# Designing a minibinder against a DUF6265 protein

The target is a DUF6265 domain-containing protein from Sphingomonadaceae.

Target sequence: MLLLFAAIASSSPGQVRDLSWLAGHWSECSSRGVTSETWTDARGGVMLGVSKAIRAGRTDWESMRIDTDAEGVALFASPKGQPSKRFRATSIAAGYAVFENTGHDFPQRVIYTRREDRLVGRIEGTINGEPRSIEWHYRAVALNDVCPVATP

Starting binder, 93 residues: DDDDDDDDNEIIEVEVNGKIVRQKRLSFRRVLKVLKKVGVEPDKFFLFVILQALSKYNSGKISLEEAIELLAGEIDDPEEAEEFRKYMREAMK

Computed backbone of the complex, before any changes:
Amino acid sequence: MLLLFAAIASSSPGQVRDLSWLAGHWSECSSRGVTSETWTDARGGVMLGVSKAIRAGRTDWESMRIDTDAEGVALFASPKGQPSKRFRATSIAAGYAVFENTGHDFPQRVIYTRREDRLVGRIEGTINGEPRSIEWHYRAVALNDVCPVATP
Amino acid sequence: DDDDDDDDNEIIEVEVNGKIVRQKRLSFRRVLKVLKKVGVEPDKFFLFVILQALSKYNSGKISLEEAIELLAGEIDDPEEAEEFRKYMREAMK
Repeated sequence: MLLLFAAIASSSPGQVRDLSWLAGHWSECSSRGVTSETWTDARGGVMLGVSKAIRAGRTDWESMRIDTDAEGVALFASPKGQPSKRFRATSIAAGYAVFENTGHDFPQRVIYTRREDRLVGRIEGTINGEPRSIEWHYRAVALNDVCPVATP
Repeated sequence: DDDDDDDDNEIIEVEVNGKIVRQKRLSFRRVLKVLKKVGVEPDKFFLFVILQALSKYNSGKISLEEAIELLAGEIDDPEEAEEFRKYMREAMK
């Protein structure tokens, strides 16, 4: 009796530590403002995250975690401290992860793609049958890095 | 200019407070047209707010006036915000 089932188990979505590449401080600067996203490492089996978007006269933020519950690895997103929404991990690979909640308004998918010091955060979903998406193109930065001041 | 707008006039059925209500669909294209008319170019976060408002309104979770106020709240200039409200109400009649 060979343990071929162990190889099948390794094909599951994975563990929180398989997302260690997401850890760090990330920033997208533009003439309109800055969006940042910060993740702790995967030690202890949970990654804690925050995002913050600062633009003229406004600040928007969200707390998040990547954790494991009875149904597997998931992203829990809590805009401004509201009850979290669960996006289950449906794909986890080196530098690539997909989190889905098909019952959410928008977005239904959160996708992270990392290559070297660049991270793309993508949200997508369908609104009245039309696919829509938004991407943030982050660079790895020091904590609390400040965007260059644009000259008029 | 109006040739591509037939989908923007679509009537949809949504559940509001347990009742089926017929209402005009709010489209991304229409919102962008009105923003352009008032001279407002949305940044990426404003685009996110637009998509949230469309999803909530077109599913009956918020009223048209609530959607317009969410969008107008992203416009810093009070005069442009009031123009946006006016044009959106007119477009959705």

Every structure and binding outcome here is computed, not measured.

## Round 1: E41D/K56R

The binder's loop residue Glu41 makes a backbone hydrogen bond to target Arg32, and Lys56, in helix 2, forms a salt bridge with target Asp105. With both substitutions, would you expect a stronger or weaker binder?

Stronger, by prediction, and this variant becomes the parent. Asp41 keeps the hydrogen bond and adds a salt bridge to Arg32. Arg56 pairs with Asp105 and rests against it, while binder Lys61 lets go. The shorter acid may meet Arg32 better, though either substitution could be responsible.

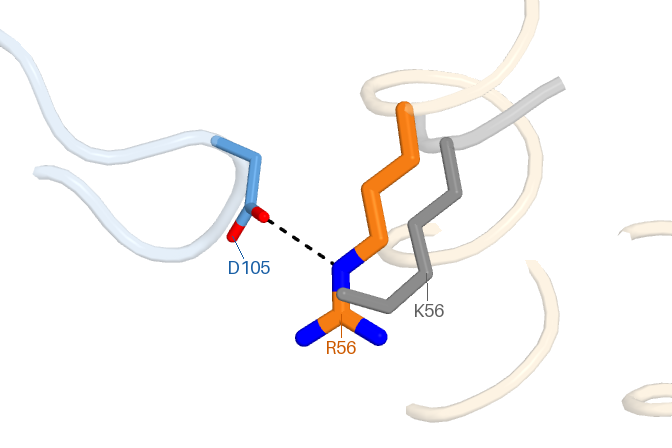
K56R beside target Asp105, with the old side chain gray, the new one orange and the target blue. Only one of the repeated predictions is pictured each time, with dashes for its possible hydrogen bonds; the text counts only contacts that most of the models share.

## Round 2: K44I/F45Y

In helix 2, Lys44 pairs with target Glu28, lies against Ile134 and Trp136, and hydrogen-bonds to the Glu135 backbone. Phe45 rests on target Arg55 and Asp60. Would swapping the parent for this variant improve predicted binding?

No, it is a large setback, with no dependable bound structure. Isoleucine can make neither of lysine's polar bonds, a plausible cause, although Tyr45 may contribute.

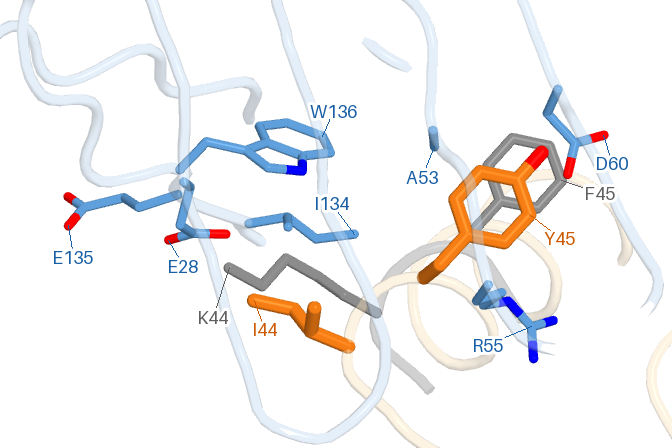
K44I/F45Y with target Glu28, Arg55, Asp60 and Ile134 to Trp136.

## Round 3: F28W/P42Q

Phe28, in helix 1, leans on target Arg132, and loop residue Pro42 grazes target Arg32. Is this variant worth synthesizing for tighter binding?

No, it is predicted to bind worse. Trp28 hardly reaches Arg132. Gln42 makes a backbone hydrogen bond to Arg32, but binder Asp41 loses both its bonds there. Removing proline may loosen the loop, or the larger ring may fit poorly.

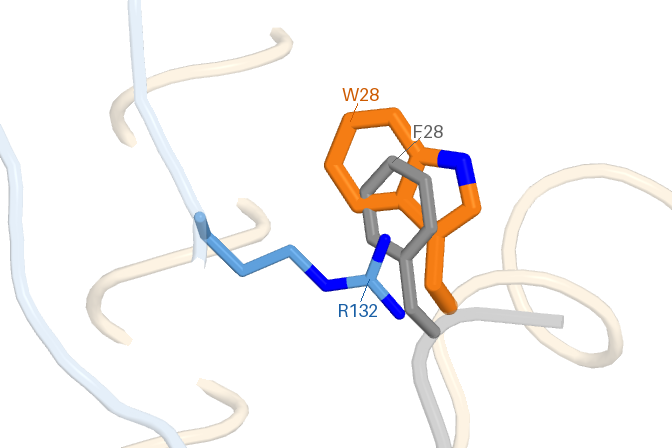
F28W beside target Arg132.

## Round 4: D43S/K44F/Q52E/A53S

Loop residue Asp43 pairs with target Arg55, and Lys44 with target Glu28. In helix 2, Gln52 touches target Phe106 and hydrogen-bonds to its backbone, while Ala53 has no lasting contact. Which better describes the variant, stronger than the parent or weaker?

Much weaker, in the prediction, and it cannot be placed reliably. Removing the charged partners of two salt bridges is a likely reason, though four simultaneous substitutions obscure the cause.

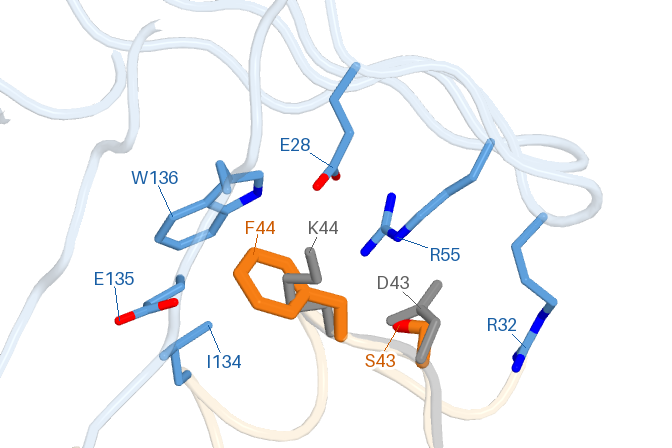
K44F and D43S laid onto the parent's pose, near target Glu28, Arg32, Arg55 and Trp136.

## Round 5: F28Y/F45Q

Phe28 contacts target Arg132, and Phe45 contacts target Arg55 and Asp60. Will these substitutions let the binder engage more strongly?

No, predicted binding is about the same, and the parent stays. Both new side chains keep the old contacts, and binder Phe48 adds one with target Pro107. Position 45 faces charged residues and apparently needs no aromatic ring.

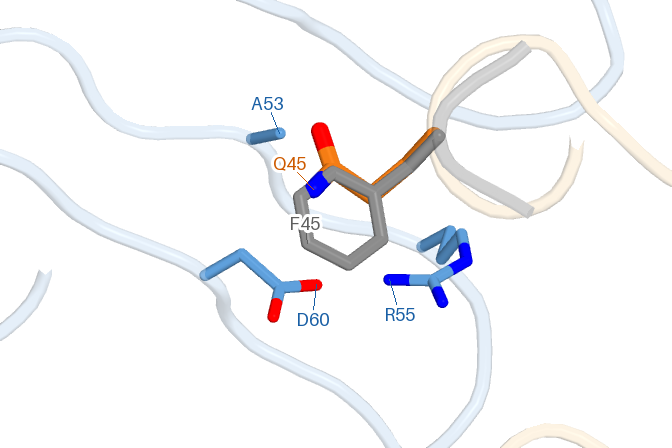
F45Q with target Ala53, Arg55 and Asp60.

## Round 6: R25L/K44R/Q52E

In the starting design, loop residue Arg25 touches target Asn128. Lys44 bonds to target Glu28 and Glu135, and Gln52 to the target's Phe106 backbone. Would this variant bind less well than the parent?

Yes, far less well by prediction, with no trustworthy pose. Arginine preserves the charge at 44, but its broad tip may not fit where lysine's does. Glu52 is another suspect, since it brings negative charge near target Asp105.

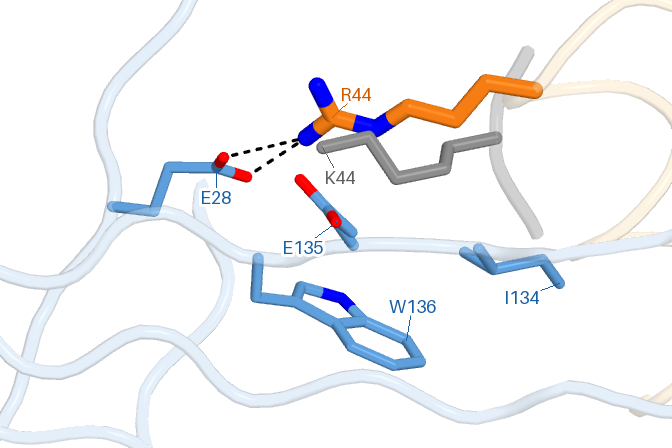
K44R with target Glu28, Ile134, Glu135 and Trp136.

## Round 7: K44Q/L51M

Lys44 supplies the salt bridge to target Glu28. Further along helix 2, Leu51 nestles among target Phe106, Ile127, Arg132 and Ile134. Would you call this variant stronger or weaker?

Far weaker, as computed. Met51 touches the same residues, and Gln44 keeps lysine's partners but offers Glu28 only a hydrogen bond. The lost charge is a likely cause, although methionine's flexibility may also cost something. Every Lys44 replacement so far accompanies a large predicted loss, though none comes alone.

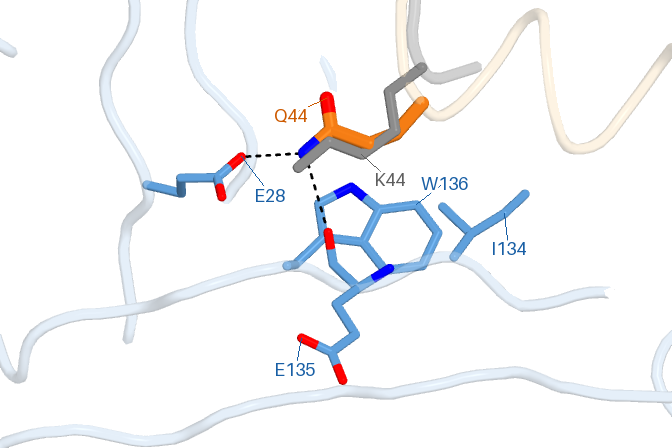
K44Q with target Glu28, Ile134, Glu135 and Trp136.

## Round 8: F28E/I75E

Phe28 lies against target Arg132, and loop residue Ile75 just brushes target Arg58. Would exchanging the parent for this variant be an improvement?

No, the predicted change is lateral, and the parent stays. The binder's new Glu28 forms a salt bridge with Arg132, while Glu75 remains marginal. An ion pair seems to do about as much here as a ring against the arginine.

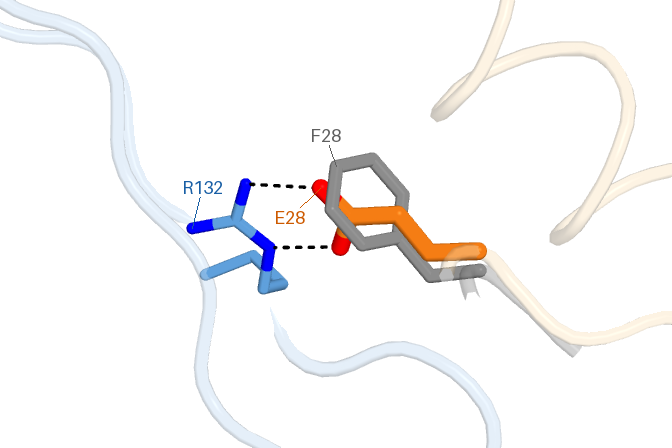
F28E beside target Arg132.

## Round 9: F28Q/F45N/R56Y/I75D

On the target, Phe28 touches Arg132, Phe45 touches Arg55 and Asp60, Arg56 pairs with Asp105, and Ile75 skims Arg58. If tighter binding is the goal, is this one worth making?

No, it probably binds worse, and the modelled pose shifts. Gln28 hydrogen-bonds to Arg132, Asn45 bonds to target Thr35 and Trp136, and Asp75 has no lasting partner. Tyr56 moves to target Pro79, Gln82, Pro83 and Lys85. Meanwhile binder Leu51 loses Ile134 and Gln52 loses Phe106, suggesting that the new contacts come at the expense of the central ones.

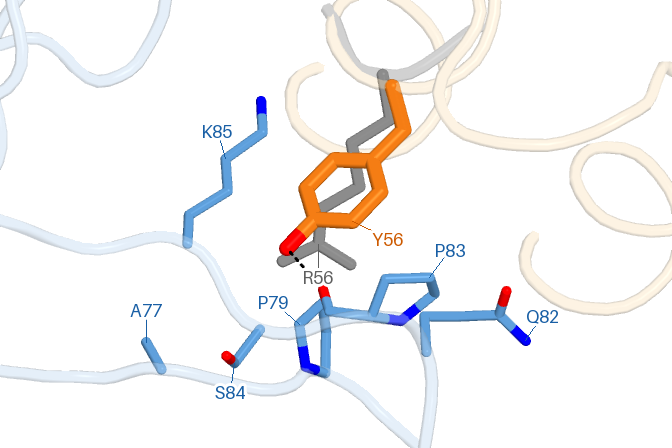
R56Y near target Pro79, Gln82, Pro83 and Lys85, with the parent laid onto the variant's pose.

## Round 10: P42M/L47R/L51I/E74R

Pro42 grazes target Arg32, Leu47 grazes target Ile134, and Leu51 fills the hydrophobic patch beside it. Glu74, in helix 3, forms salt bridges with target Arg55 and Arg58. Is this variant better described as stronger or weaker?

Much weaker, by prediction, with no credible complex. Arg74 would face two positive charges, and Arg47 would put a charge beside hydrophobic Ile134. Either could contribute.

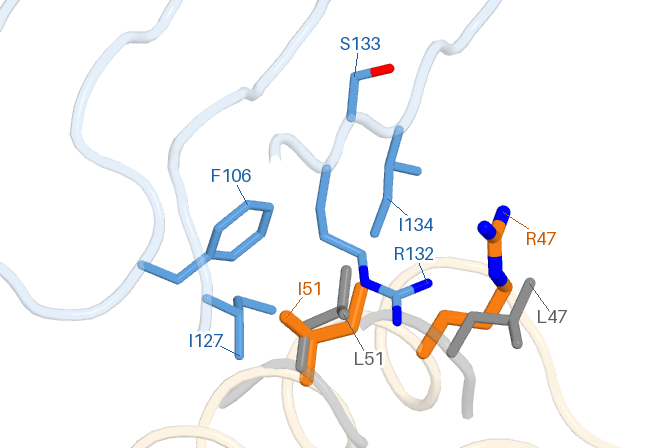
L51I and L47R with target Phe106, Ile127, Arg132 and Ile134.

## Round 11: F28Y/F48L/N58H/S59N

Phe28 meets target Arg132. In helix 2, Phe48 touches target Phe106 and Ile123, Asn58 touches target Asn128, and Ser59 has no regular partner. Will the variant engage the target more strongly?

Yes, it is predicted to, and it becomes the parent. Tyr28 and His58 keep the old contacts, Leu48 touches Phe106 and Ile134, and Asn59 adds a hydrogen bond to target Asp105. Binder Ser55 takes over Gln52's bond to the Phe106 backbone, giving up its own to Asp105. The smaller leucine may seat the helix better, and Asn59 may help, but neither is tested alone.

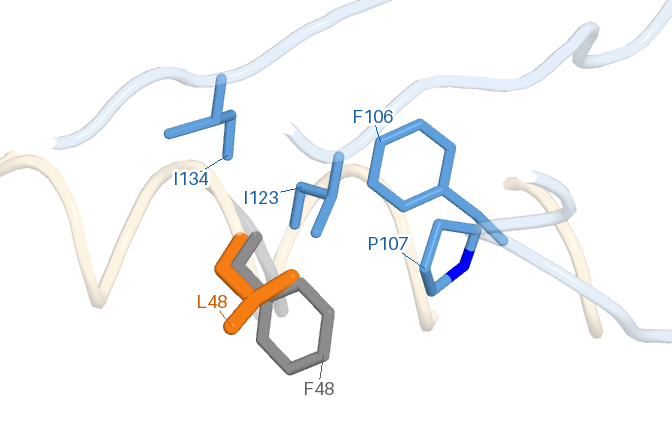
F48L with target Phe106, Pro107, Ile123 and Ile134.

## Round 12: D43E/L47V/L51P/D76E

Loop residues Asp43 and Asp76 pair with target Arg55 and Arg58, respectively. Leu47 lightly contacts target Ile134, and Leu51 sits in the hydrophobic patch. Would this variant bind less well than the parent?

Yes, much less well in the model, which finds no convincing pose. Both acids keep their charge, so suspicion falls mainly on Pro51, which could distort helix 2 while removing leucine's bulk.

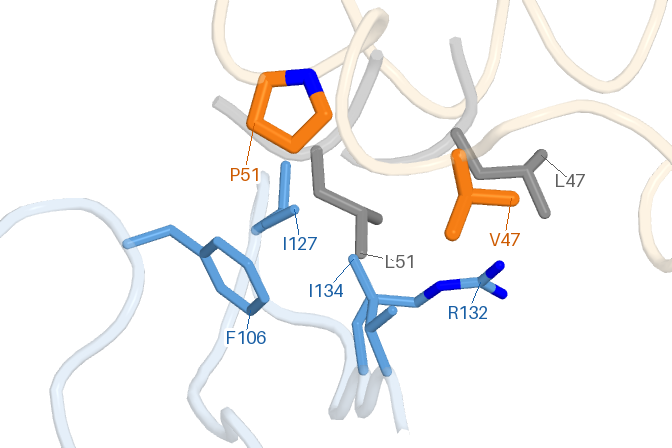
L51P and L47V with target Phe106, Ile127, Arg132 and Ile134.

## Round 13: R22K/Q23R/D76N

Arg22 and Gln23, on the binder's second strand, make no consistent target contact. Asp76 forms a salt bridge with target Arg58. Would you expect a stronger or weaker binder?

Stronger, by prediction, and this becomes the parent. Lys22 and Arg23 also make no lasting contact. Asn76 hydrogen-bonds to Arg58 and to the backbone of target Ala56. Unlike aspartate, its amide can both donate and accept hydrogen bonds, which may explain the gain, though the strand substitutions could act indirectly.

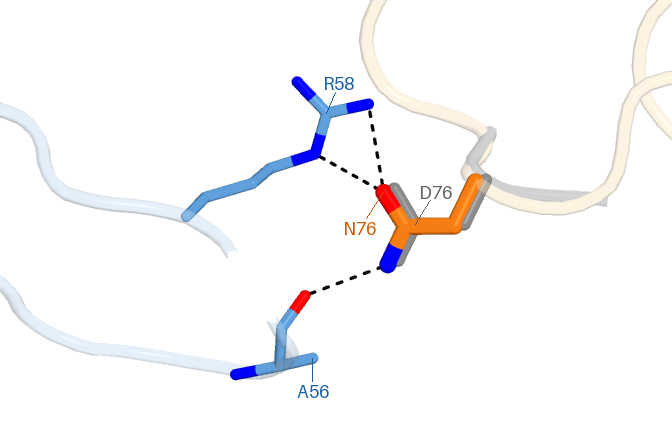
D76N with target Ala56 and Arg58.

## Round 14: D7N/R25K/F45Q

Loop residue Asp7 has no stable contact, Arg25 now pairs with target Glu130, and Phe45 rests on target Arg55 and Asp60. Would adopting this variant improve predicted binding?

No, it is a sideways step, and the parent stays. Asn7 remains uninvolved, Lys25 keeps the salt bridge, and Gln45 touches target Ala53 and Arg55. Glutamine again appears tolerable at 45.

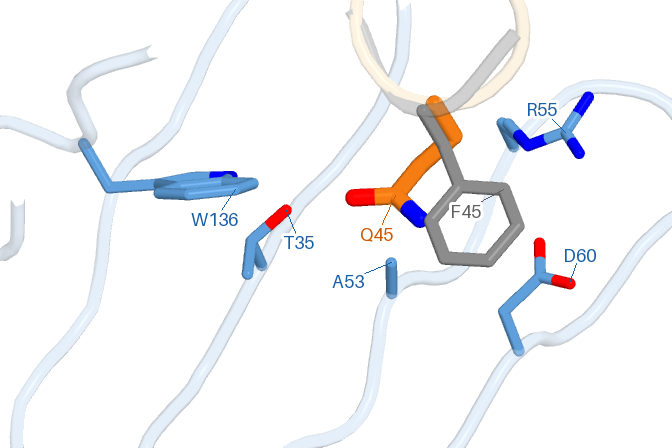
F45Q with target Thr35, Ala53, Arg55, Asp60 and Trp136.

## Round 15: D43Y/L51Y/S55Y/K61R

Asp43 touches target Arg32 and pairs with Arg55, and Leu51 occupies the hydrophobic patch. Ser55 fits against target Asp105, Phe106 and Ile127, while loop residue Lys61 pairs with Asp105 again. Does this variant merit synthesis?

No, predicted binding is worse. Tyr43 hydrogen-bonds to target Ser30 but loses Arg55, Tyr55 loses Phe106, and Arg61 scarcely reaches Asp105. Tyr51 keeps leucine's neighbours, yet binder Lys44 and Leu48 both leave Ile134. The large rings may prop the helix away, compounding the lost salt bridges.

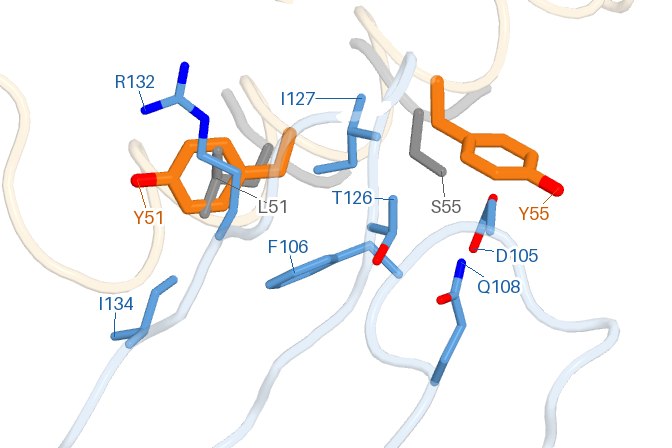
L51Y and S55Y with target Asp105, Phe106, Ile127, Arg132 and Ile134.

## Round 16: L48P/L51Y

Both leucines touch target Phe106 and Ile134, and Leu51 also reaches Ile127 and Arg132. Is the variant stronger than the parent, or weaker?

Weaker, as modelled. Tyr51 retains those contacts, but Pro48 loses Phe106, and binder Asp43 switches from target Arg55 to Arg32. Proline may disturb the helix and the loop before it, and tyrosine may be too bulky.

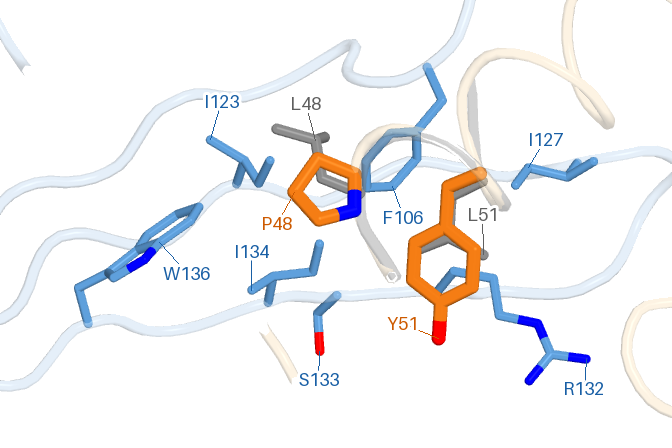
L51Y and L48P with target Phe106, Ile123, Ile127, Arg132 and Ile134.

## Round 17: Y28R/L51I/G73N

Tyr28 lies against target Arg132, Leu51 sits in the hydrophobic patch, and Gly73, in helix 3, makes a backbone hydrogen bond to target Arg58. Will this variant engage more strongly?

No, less strongly by prediction. Ile51 and Asn73 keep their predecessors' contacts, but Arg28 puts positive charge beside Arg132, and binder Ser55 loses Phe106. Repulsion is a plausible reason, and isoleucine's branching may also suit the helix less well.

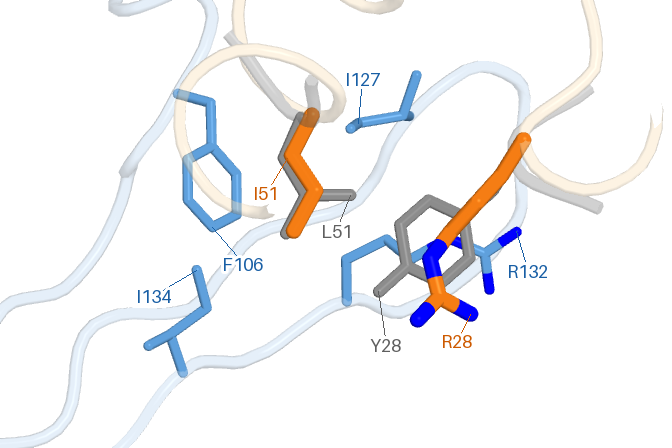
L51I and Y28R with target Phe106, Ile127, Arg132 and Ile134.

## What this target wants

The best design comes from round 13 and carries R22K/Q23R/F28Y/E41D/F48L/K56R/N58H/S59N/D76N. It is predicted to bind far better than the start, with a confidently modelled interface.

Final binder: DDDDDDDDNEIIEVEVNGKIVKRKRLSYRRVLKVLKKVGVDPDKFFLLVILQALSRYHNGKISLEEAIELLAGEINDPEEAEEFRKYMREAMK

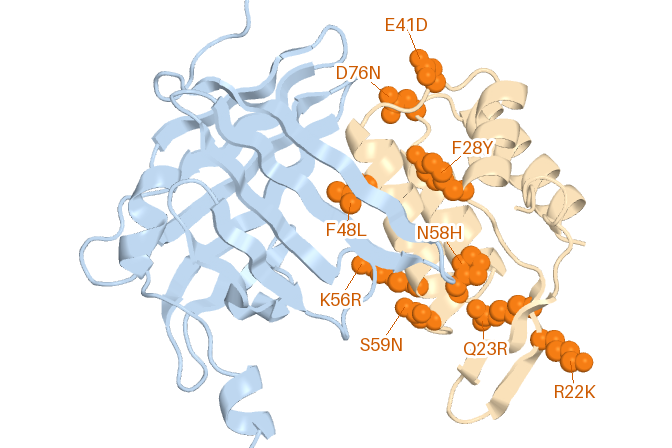
The final complex, with the target pale blue, the binder pale orange and side chains that differ from the start as orange spheres.

Because substitutions always come in groups, preferences at single positions are inferences. The predictions favor an interface built on helix 2. Keep lysine at binder position 44 for target Glu28 and the Glu135 backbone, and leucines at 48 and 51 for the patch around target Phe106 and Ile134. A small serine at 55 fits against Phe106, while Arg56, Asn59 and Lys61 give target Asp105 positive or polar partners.

Around that centre, the predictions favor matching the target's arginines: binder Asp41 for Arg32, Asp43 and Glu74 for Arg55, and Asn76 for Arg58 and the nearby backbone. Position 28 accepts phenylalanine, tyrosine or glutamate opposite target Arg132, position 45 accepts phenylalanine or glutamine, and position 25 accepts arginine or lysine opposite target Glu130.

They argue against replacing Lys44 or Leu51, even conservatively, and against proline within helix 2, bulky rings at 51 and 55, and positive charges facing the target's arginines.